Designing a nanobody against a Chloropicon ubiquitin-conjugating enzyme E2

A helical leucine, with greasy side chains and glutamates for neighbours, marks the site studied here on the ubiquitin-conjugating enzyme E2 from Chloropicon. The binder is a nanobody, numbered sequentially along its chain. All structures and outcomes come from computer prediction, not from measurement.

Target sequence: MANIPRSFRLLEELERAEKGQVDGTISYGLDQEDDVNLVHWVASIMDRNGDLHSLKLECSPEYPNKPPKVYFTPRIDNKHVLPDGQVNTNFWMIKDWNSSYSIEKLLKAIRDNIILGRRM

Starting nanobody: QVQLQESGGGLVQAGGSLRLSCAASGRTDGVRARGWFRQAPGKEREFVAAIVVIPGITYDADSVKGRFAISRDNAKNTVYLQMNSLKPEDTAVYYCAASETMLYVDNERAYAYWGQGTQVTVSS

Co-folded model of the target and the binder:
């Protein structure tokens, strides 16, 4: 059986975010309303103090077979975050990406392991 | 509650062109997809084209690919179906429809709101 088309998968993820059907500390959506190729996404993750951390994601033509590229904007200091703000591809969920994973699942892993786990 | 009104149907020679319009009114804030379907006499209604309102992704049925194009005028809450290189087989009643989901847009069951239809007749 062929994989679900990329656009259907990304529209499903977009609709979930728009309808509030994602974790309450996570939001994401398209960077530009006219991005017909569904490439450029923005996201926010709420930390333990209620502060928002902003990210950008790029979904390649191979999504969901390949993970998005993820950037903190602005950059944060963390062993998994490169000088340009990119979450390193050695981060476990990116390195061992599975096509069943989603933008929400990736953002939750980043929240739990990079934002919340970087201190305490 | 969404009301839809088609216009632009009529008689046209094979090889000709026609543009259908579908104006939407009422509470359109929840509309995420707009579509066109058609039904020829004695046949089941079939998908023609759809557009996901944001970001504007379009879908076309294989039978019309390259000949028909759906588009949307955001300011007028109106979608269009540009029909080129028309064939007698395109003769049908064309219905516009609106959906609150951006998924399964080629399936008529996704659409909650329907227009009354406009006749397109293509003569040989």
């Amino acid at each position: 059986m062929a994989n679900i088309p990329r656009s259907f998968r990304l529209l499903e993820e977009l609709e979930r975010a728009e309808k509030g059907q994602v974790d309450g500390t996570i939001s994401y959506g398209l960077d530009q309303e006219d991005d017909v190729n569904l490439v450029h996404w923005v996201a926010s993750i709420m930390d333990r103090n209620g502060d928002l951390h902003s990210l950008k994601l790029e979904c390649s033509p191979e999504y969901p077979n390949k993970p998005p590229k993820v950037y903190f904007t602005p950059r944060i200091d963390n062993k998994h975050v490169l000088p340009d703000g990119q979450v390193n591809t050695n981060f476990w969920m990116i390195k061992d990406w599975n096509s069943s994973y989603s933008i929400e699942k990736l953002l939750k892993a980043i929240r739990d392991n990079i934002i919340l786990g970087r201190r305490m | 509650q969404v009301q839809l009104q088609e216009s632009g149907g009529g008689l046209v020679q094979a090889g000709g062109s026609l543009r259908l319009s579908c104006a939407a009114s009422g509470r359109t804030d929840g509309v995420r997809a707009r579509g066109w379907f058609r039904q020829a006499p004695g046949k089941e209604r079939e998908f023609v084209a759809a557009i996901v309102v944001i970001p504007g992704i379009t879908y076309d049925a294989d039978s019309v690919k390259g000949r028909f194009a759906i588009s949307r005028d955001n300011a007028k809450n109106t979608v269009y179906l540009q029909m080129n290189s028309l064939k007698p087989e395109d003769t049908a009643v064309y219905y516009c429809a609106a959906s609150e989901t951006m998924l399964y847009v080629d399936n008529e069951r996704a659409y909650a709101y329907w227009g009354q239809g406009t006749q397109v007749t293509v003569s040989s």

That leucine is the target's L11, and the nanobody surrounds it with V52 and I57 from CDR2 and M102 and L103 from CDR3. Nearby, the nanobody's P55 nestles against target loop residues, and its R32 pairs with the target's E18. Each variant is made from the current lead, the best design so far, and compared with it. All replacements are in the nanobody.

1. Would you expect M to L at position 102, together with L to Y at position 103, to loosen the hold on the target? Yes, the predicted hold is far looser. In CDR3, M102 lies against the target's L11, L14 and E15, and L103 against its F8, L11, E12 and E15. The variant has no reliable modelled placement. A branch at 102 or a ring at 103 might disturb this fit, but their effects cannot be separated here.

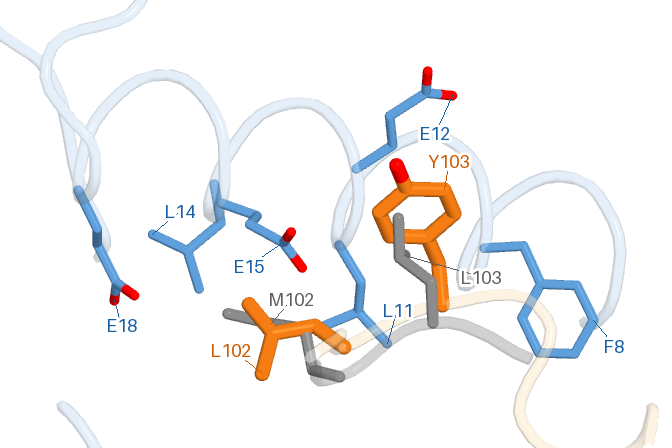
M to L at position 102 and L to Y at position 103 near the target's F8, L11 and E15, with old side chains gray, new ones orange and target residues blue. These views use one predicted model apiece and draw its polar contacts as dashes; some don't hold up in repeat predictions, and the text doesn't count them.

2. Does P to V at position 55, with Y to I at position 104, strengthen binding? No, predicted binding gets much weaker. P55 in CDR2 fits against the target's L30, D34, D35, V36 and L38, while Y104 in CDR3 rests on its F8. With both rings gone, no convincing complex emerges, and either loss could be responsible.

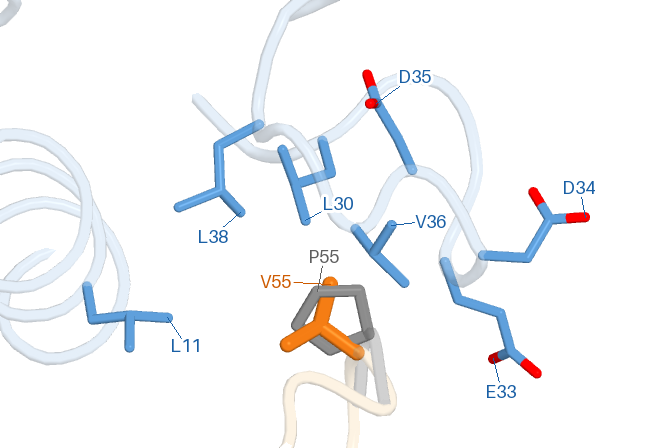
P to V at position 55, beside the target's L30, V36 and L38.

3. Is L to F at position 103 harmful or helpful? Very harmful, the prediction suggests. Leucine's contacts with the target's F8, L11, E12 and E15 give way to an uncertain placement of the whole nanobody. Phenylalanine is also hydrophobic, so shape is the likely problem, and the tyrosine in variant 1 may share it.

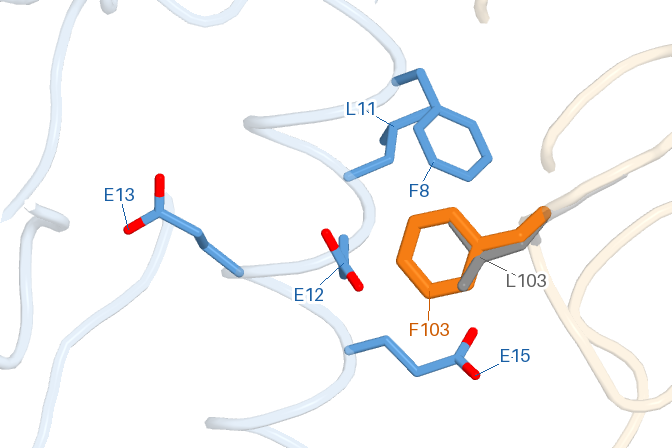
L to F at position 103, overlaid on the earlier design's pose near the target's F8, L11 and E12.

4. Does the variant with V to I at position 52 and Y to G at position 104 retain, exceed or fall short of the current lead's binding? It roughly retains the predicted binding. Isoleucine touches the target's L11 as valine does, while glycine gives up the contact with its F8. That contact may be dispensable, or the two effects may cancel. The starting design remains the current lead.

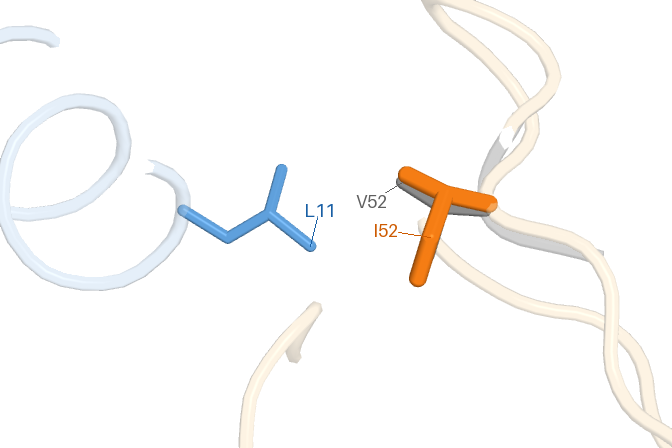
V to I at position 52, next to the target's L11.

5. Would you expect M to Y at position 102 to loosen the hold? No, it tightens the modelled hold. Tyrosine keeps methionine's packing on the target's L11, L14 and E15 and the backbone hydrogen bond to E15, then reaches E18 to pack and hydrogen-bond there. A hydroxyl-tipped ring plausibly suits a greasy patch with an acidic rim. The nanobody's L103 loses touch with E15, while its R32 gains contact with the target's E15 and like-charged K19. This variant becomes the current lead.

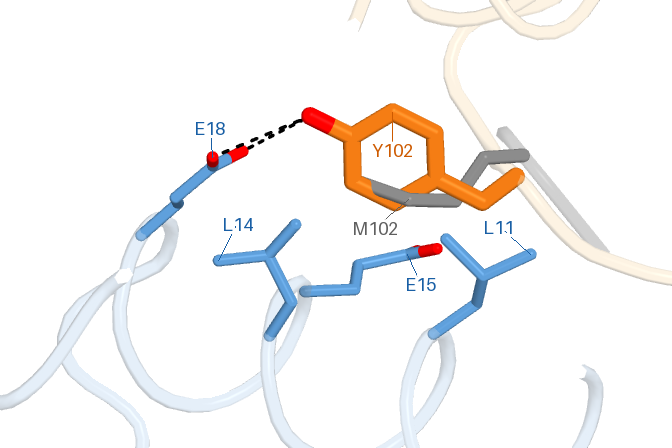
M to Y at position 102, among the target's L11, L14, E15 and E18.

6. Does L to M at position 103 strengthen binding? No, computed binding gets weaker. Both side chains touch the target's F8, L11 and E12, so the contacts alone do not explain the drop. Given the results with rings, leucine's compact, branched shape may simply fit best.

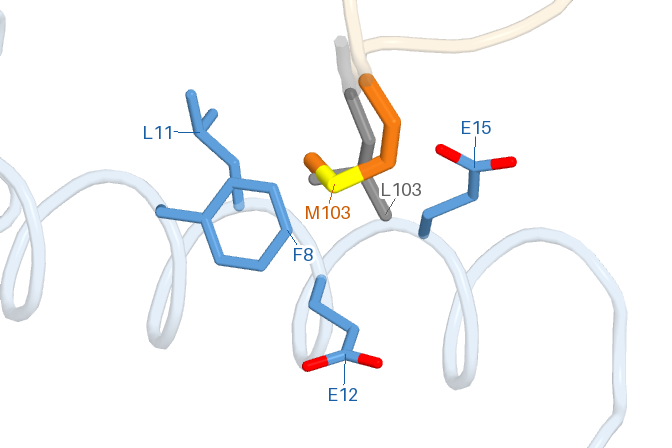
L to M at position 103, beside the target's F8, L11 and E12.

7. Is G to Y at position 56, combined with Y to I at position 104, harmful or helpful? It is predicted to be very harmful. G56 in CDR2 only grazes the target's V36, Y104 lies on its F8, and the variant finds no dependable binding position. A large ring might crowd the loop or deny it a bend that glycine allows, though the change at 104 could also contribute.

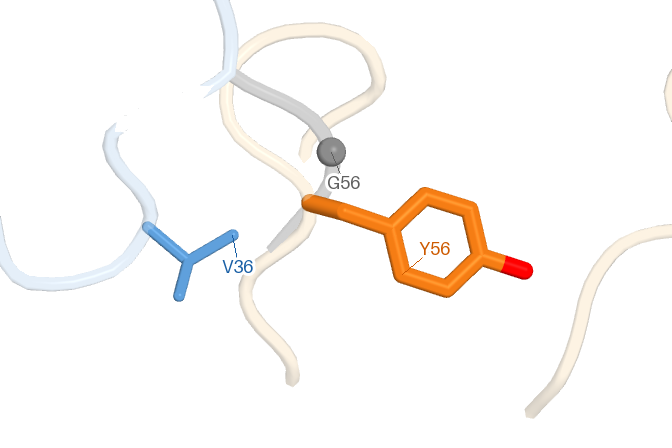
G to Y at position 56, near the target's V36.

8. With I to Y at position 54 and Y to M at position 59, is the current lead's binding retained, exceeded or missed? The variant falls short in the prediction. Both replacements are in CDR2. Tyrosine at 54 packs against the target's E33 as isoleucine does, while methionine at 59 loses a faint touch on the target's S7 and L11. Neither can be singled out.

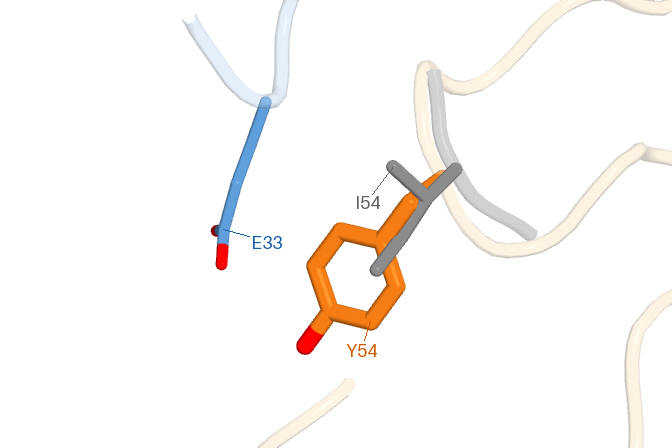
I to Y at position 54, alongside the target's E33.

9. Would you expect Y to I at position 104, on its own, to loosen the hold? Yes, the predicted hold loosens. Tyrosine rests on the target's F8, but isoleucine makes no lasting contact. Since variant 4 also loses that contact without a net cost, isoleucine's branched shape may itself sit badly in this loop. This replacement may account for part of the losses in variants 2 and 7.

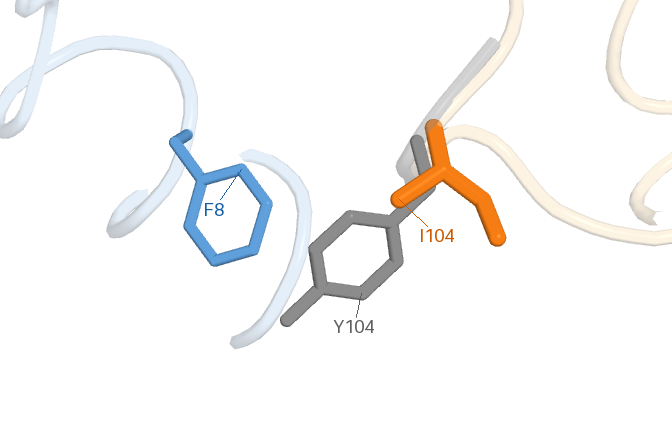
Y to I at position 104, near the target's F8.

10. Does V to I at position 52, with T to S at position 101, strengthen binding? Yes, it strengthens predicted binding. Position 52 still touches the target's L11, and serine in CDR3 keeps threonine's hydrogen bond to the target's E15, which the nanobody's R32 stops touching. A methyl group added at one position and removed at the other may refine the fit, but the contacts reveal no clear cause. Both replacements enter the current lead.

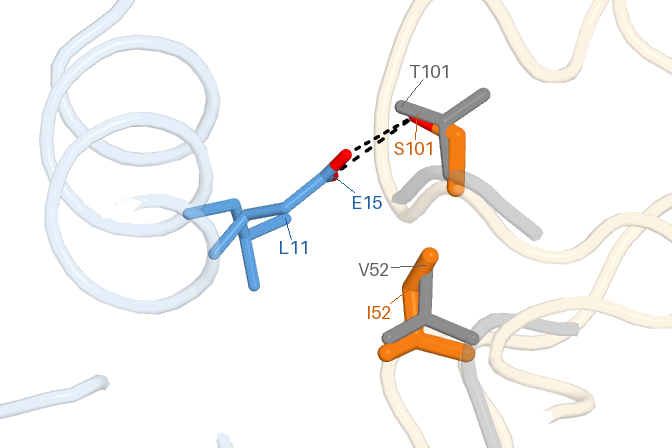
V to I at position 52 and T to S at position 101, with the target's L11 and E15.

11. Is V to T at position 31, with I to R at position 54, harmful or helpful? Neither, according to the prediction. Position 31 in CDR1 makes no consistent target contact with either side chain. Arginine takes over isoleucine's packing on the target's E33 but forms no salt bridge, despite the opposite charges. The current lead is kept.

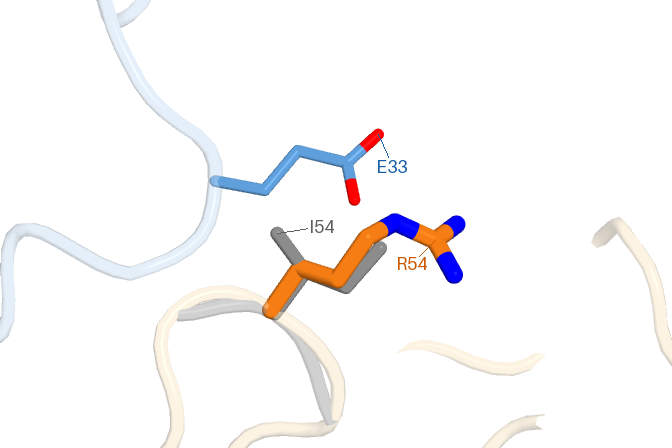
I to R at position 54, beside the target's E33.

12. Does the variant with I to K at position 54 and Y to H at position 59 retain, exceed or fall short of the current lead's binding? Its computed binding falls far short. Lysine keeps the packing on the target's E33 and adds a salt bridge, while histidine loses tyrosine's light contact with the target's S7 and L11. A new salt bridge thus guarantees nothing. Both variants that remove Y59 fare worse, hinting that it supports the interface, but both also alter position 54.

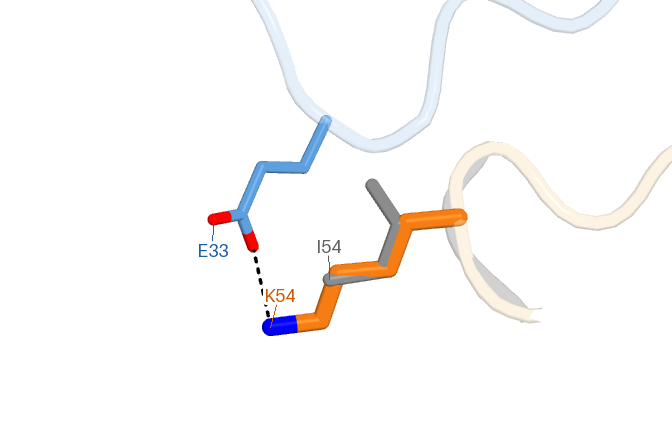
I to K at position 54, beside the target's E33.

13. Would you expect V to T at position 105 and R to E at position 109 to loosen the hold? No, the modelled hold tightens. Neither CDR3 position has a steady target contact before or after, so contacts offer no explanation. An indirect effect on the loop's shape is possible, from either replacement or both. The pair joins the current lead.

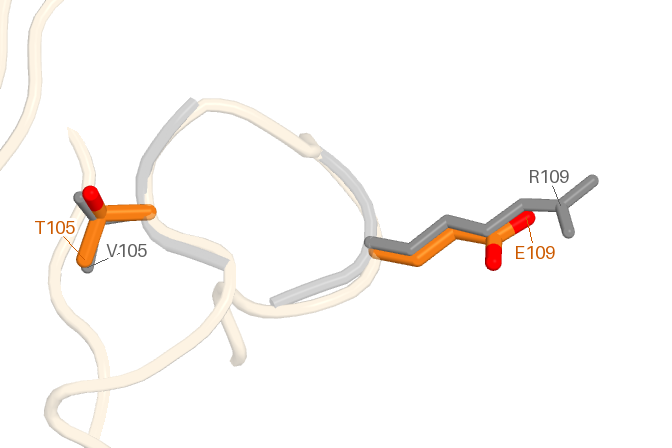
V to T at position 105 and R to E at position 109, with no target residue close enough to be drawn.

14. Does P to N at position 55, with Y to F at position 102, strengthen binding? No, predicted binding is far weaker. Asparagine puts a polar group where proline meets the target's L30, V36 and L38, and phenylalanine lacks the hydroxyl suited to the target's E18. The model cannot place this variant with confidence, and either change might be the cause.

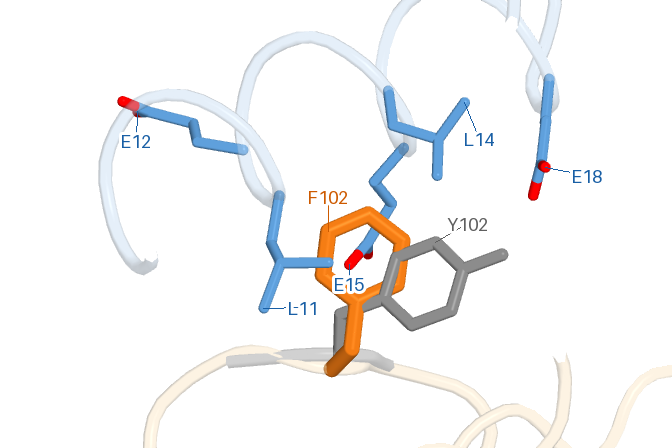
Y to F at position 102, overlaid on the earlier design's pose near the target's L11, E15 and E18.

15. Is P to Q at position 55 harmful or helpful? Harmful, as modelled. Glutamine still touches the target's L30 and hydrogen-bonds to the backbone of its E33, but loses D34, D35, V36 and L38. The nanobody's I52 and R32 also leave the target's L11 and K19, respectively, although its L103 regains the target's E15. Proline's compact, rigid ring probably both fills this spot and shapes CDR2, which would also fit variants 2 and 14.

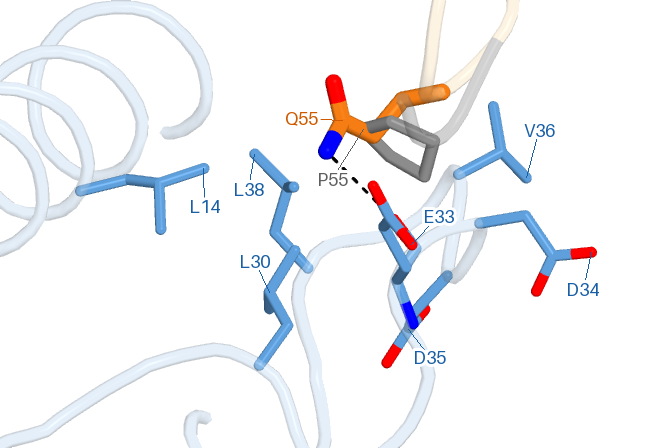
P to Q at position 55, among the target's L30, E33, V36 and L38.

16. With R to N at position 32 and Y to W at position 104, is the current lead's binding retained, exceeded or missed? The prediction falls far short of it. Asparagine in CDR1, short and neutral, loses arginine's salt bridge to the target's E18 and contact with its K19. Tryptophan still rests on the target's F8, but the nanobody's S101 loses its hydrogen bond to the target's E15. The missing salt bridge is a plausible cause, though tryptophan's bulk may contribute.

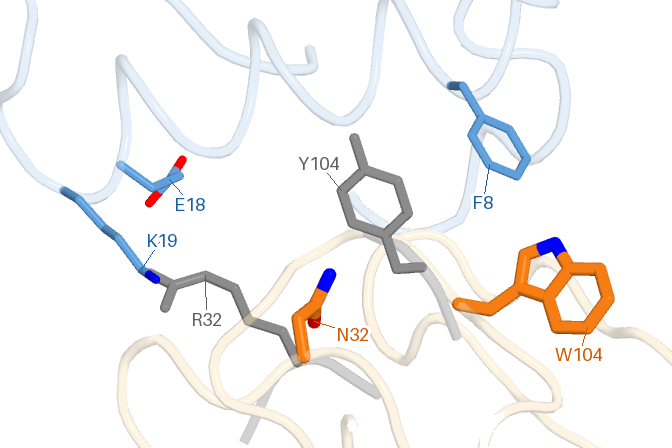
R to N at position 32 and Y to W at position 104, with the target's F8, E18 and K19.

The best design overall is variant 13, predicted to bind far better than the start. It carries V to I at position 52, T to S at 101, M to Y at 102, V to T at 105 and R to E at 109.

Final nanobody: QVQLQESGGGLVQAGGSLRLSCAASGRTDGVRARGWFRQAPGKEREFVAAIIVIPGITYDADSVKGRFAISRDNAKNTVYLQMNSLKPEDTAVYYCAASESYLYTDNEEAYAYWGQGTQVTVSS

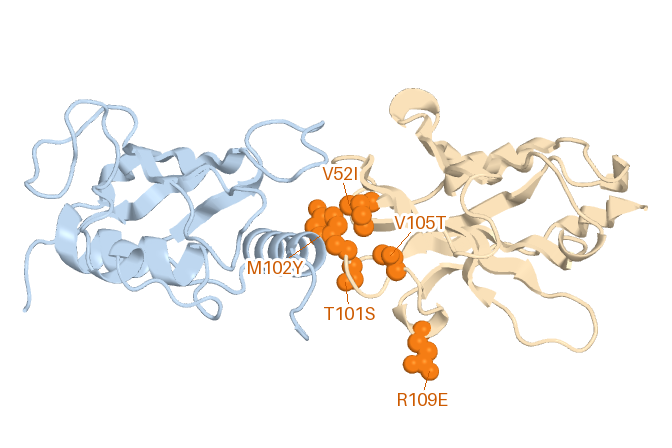
The whole final complex, with the target pale blue, the nanobody pale orange and side chains that differ from the start as orange spheres.

Against this target, the predictions favor close hydrophobic packing around L11, with polar partners for the neighbouring glutamates. In the nanobody, that means tyrosine at 102 to span the target's L11 to E18, leucine at 103 against its F8 and L11, and proline at 55 against its L30, V36 and L38. Aliphatic side chains at 52 and 57, a small hydroxyl at 101 for the target's E15 and arginine at 32 for its E18 complete the modelled interface, though none is tested alone.

The predictions disfavor rings or methionine at 103, isoleucine at 104 and giving up proline at 55. Paired replacements also suggest caution about adding bulk at 56 or removing Y59 or R32, and positive charge at 54 shows no benefit in the variants tried.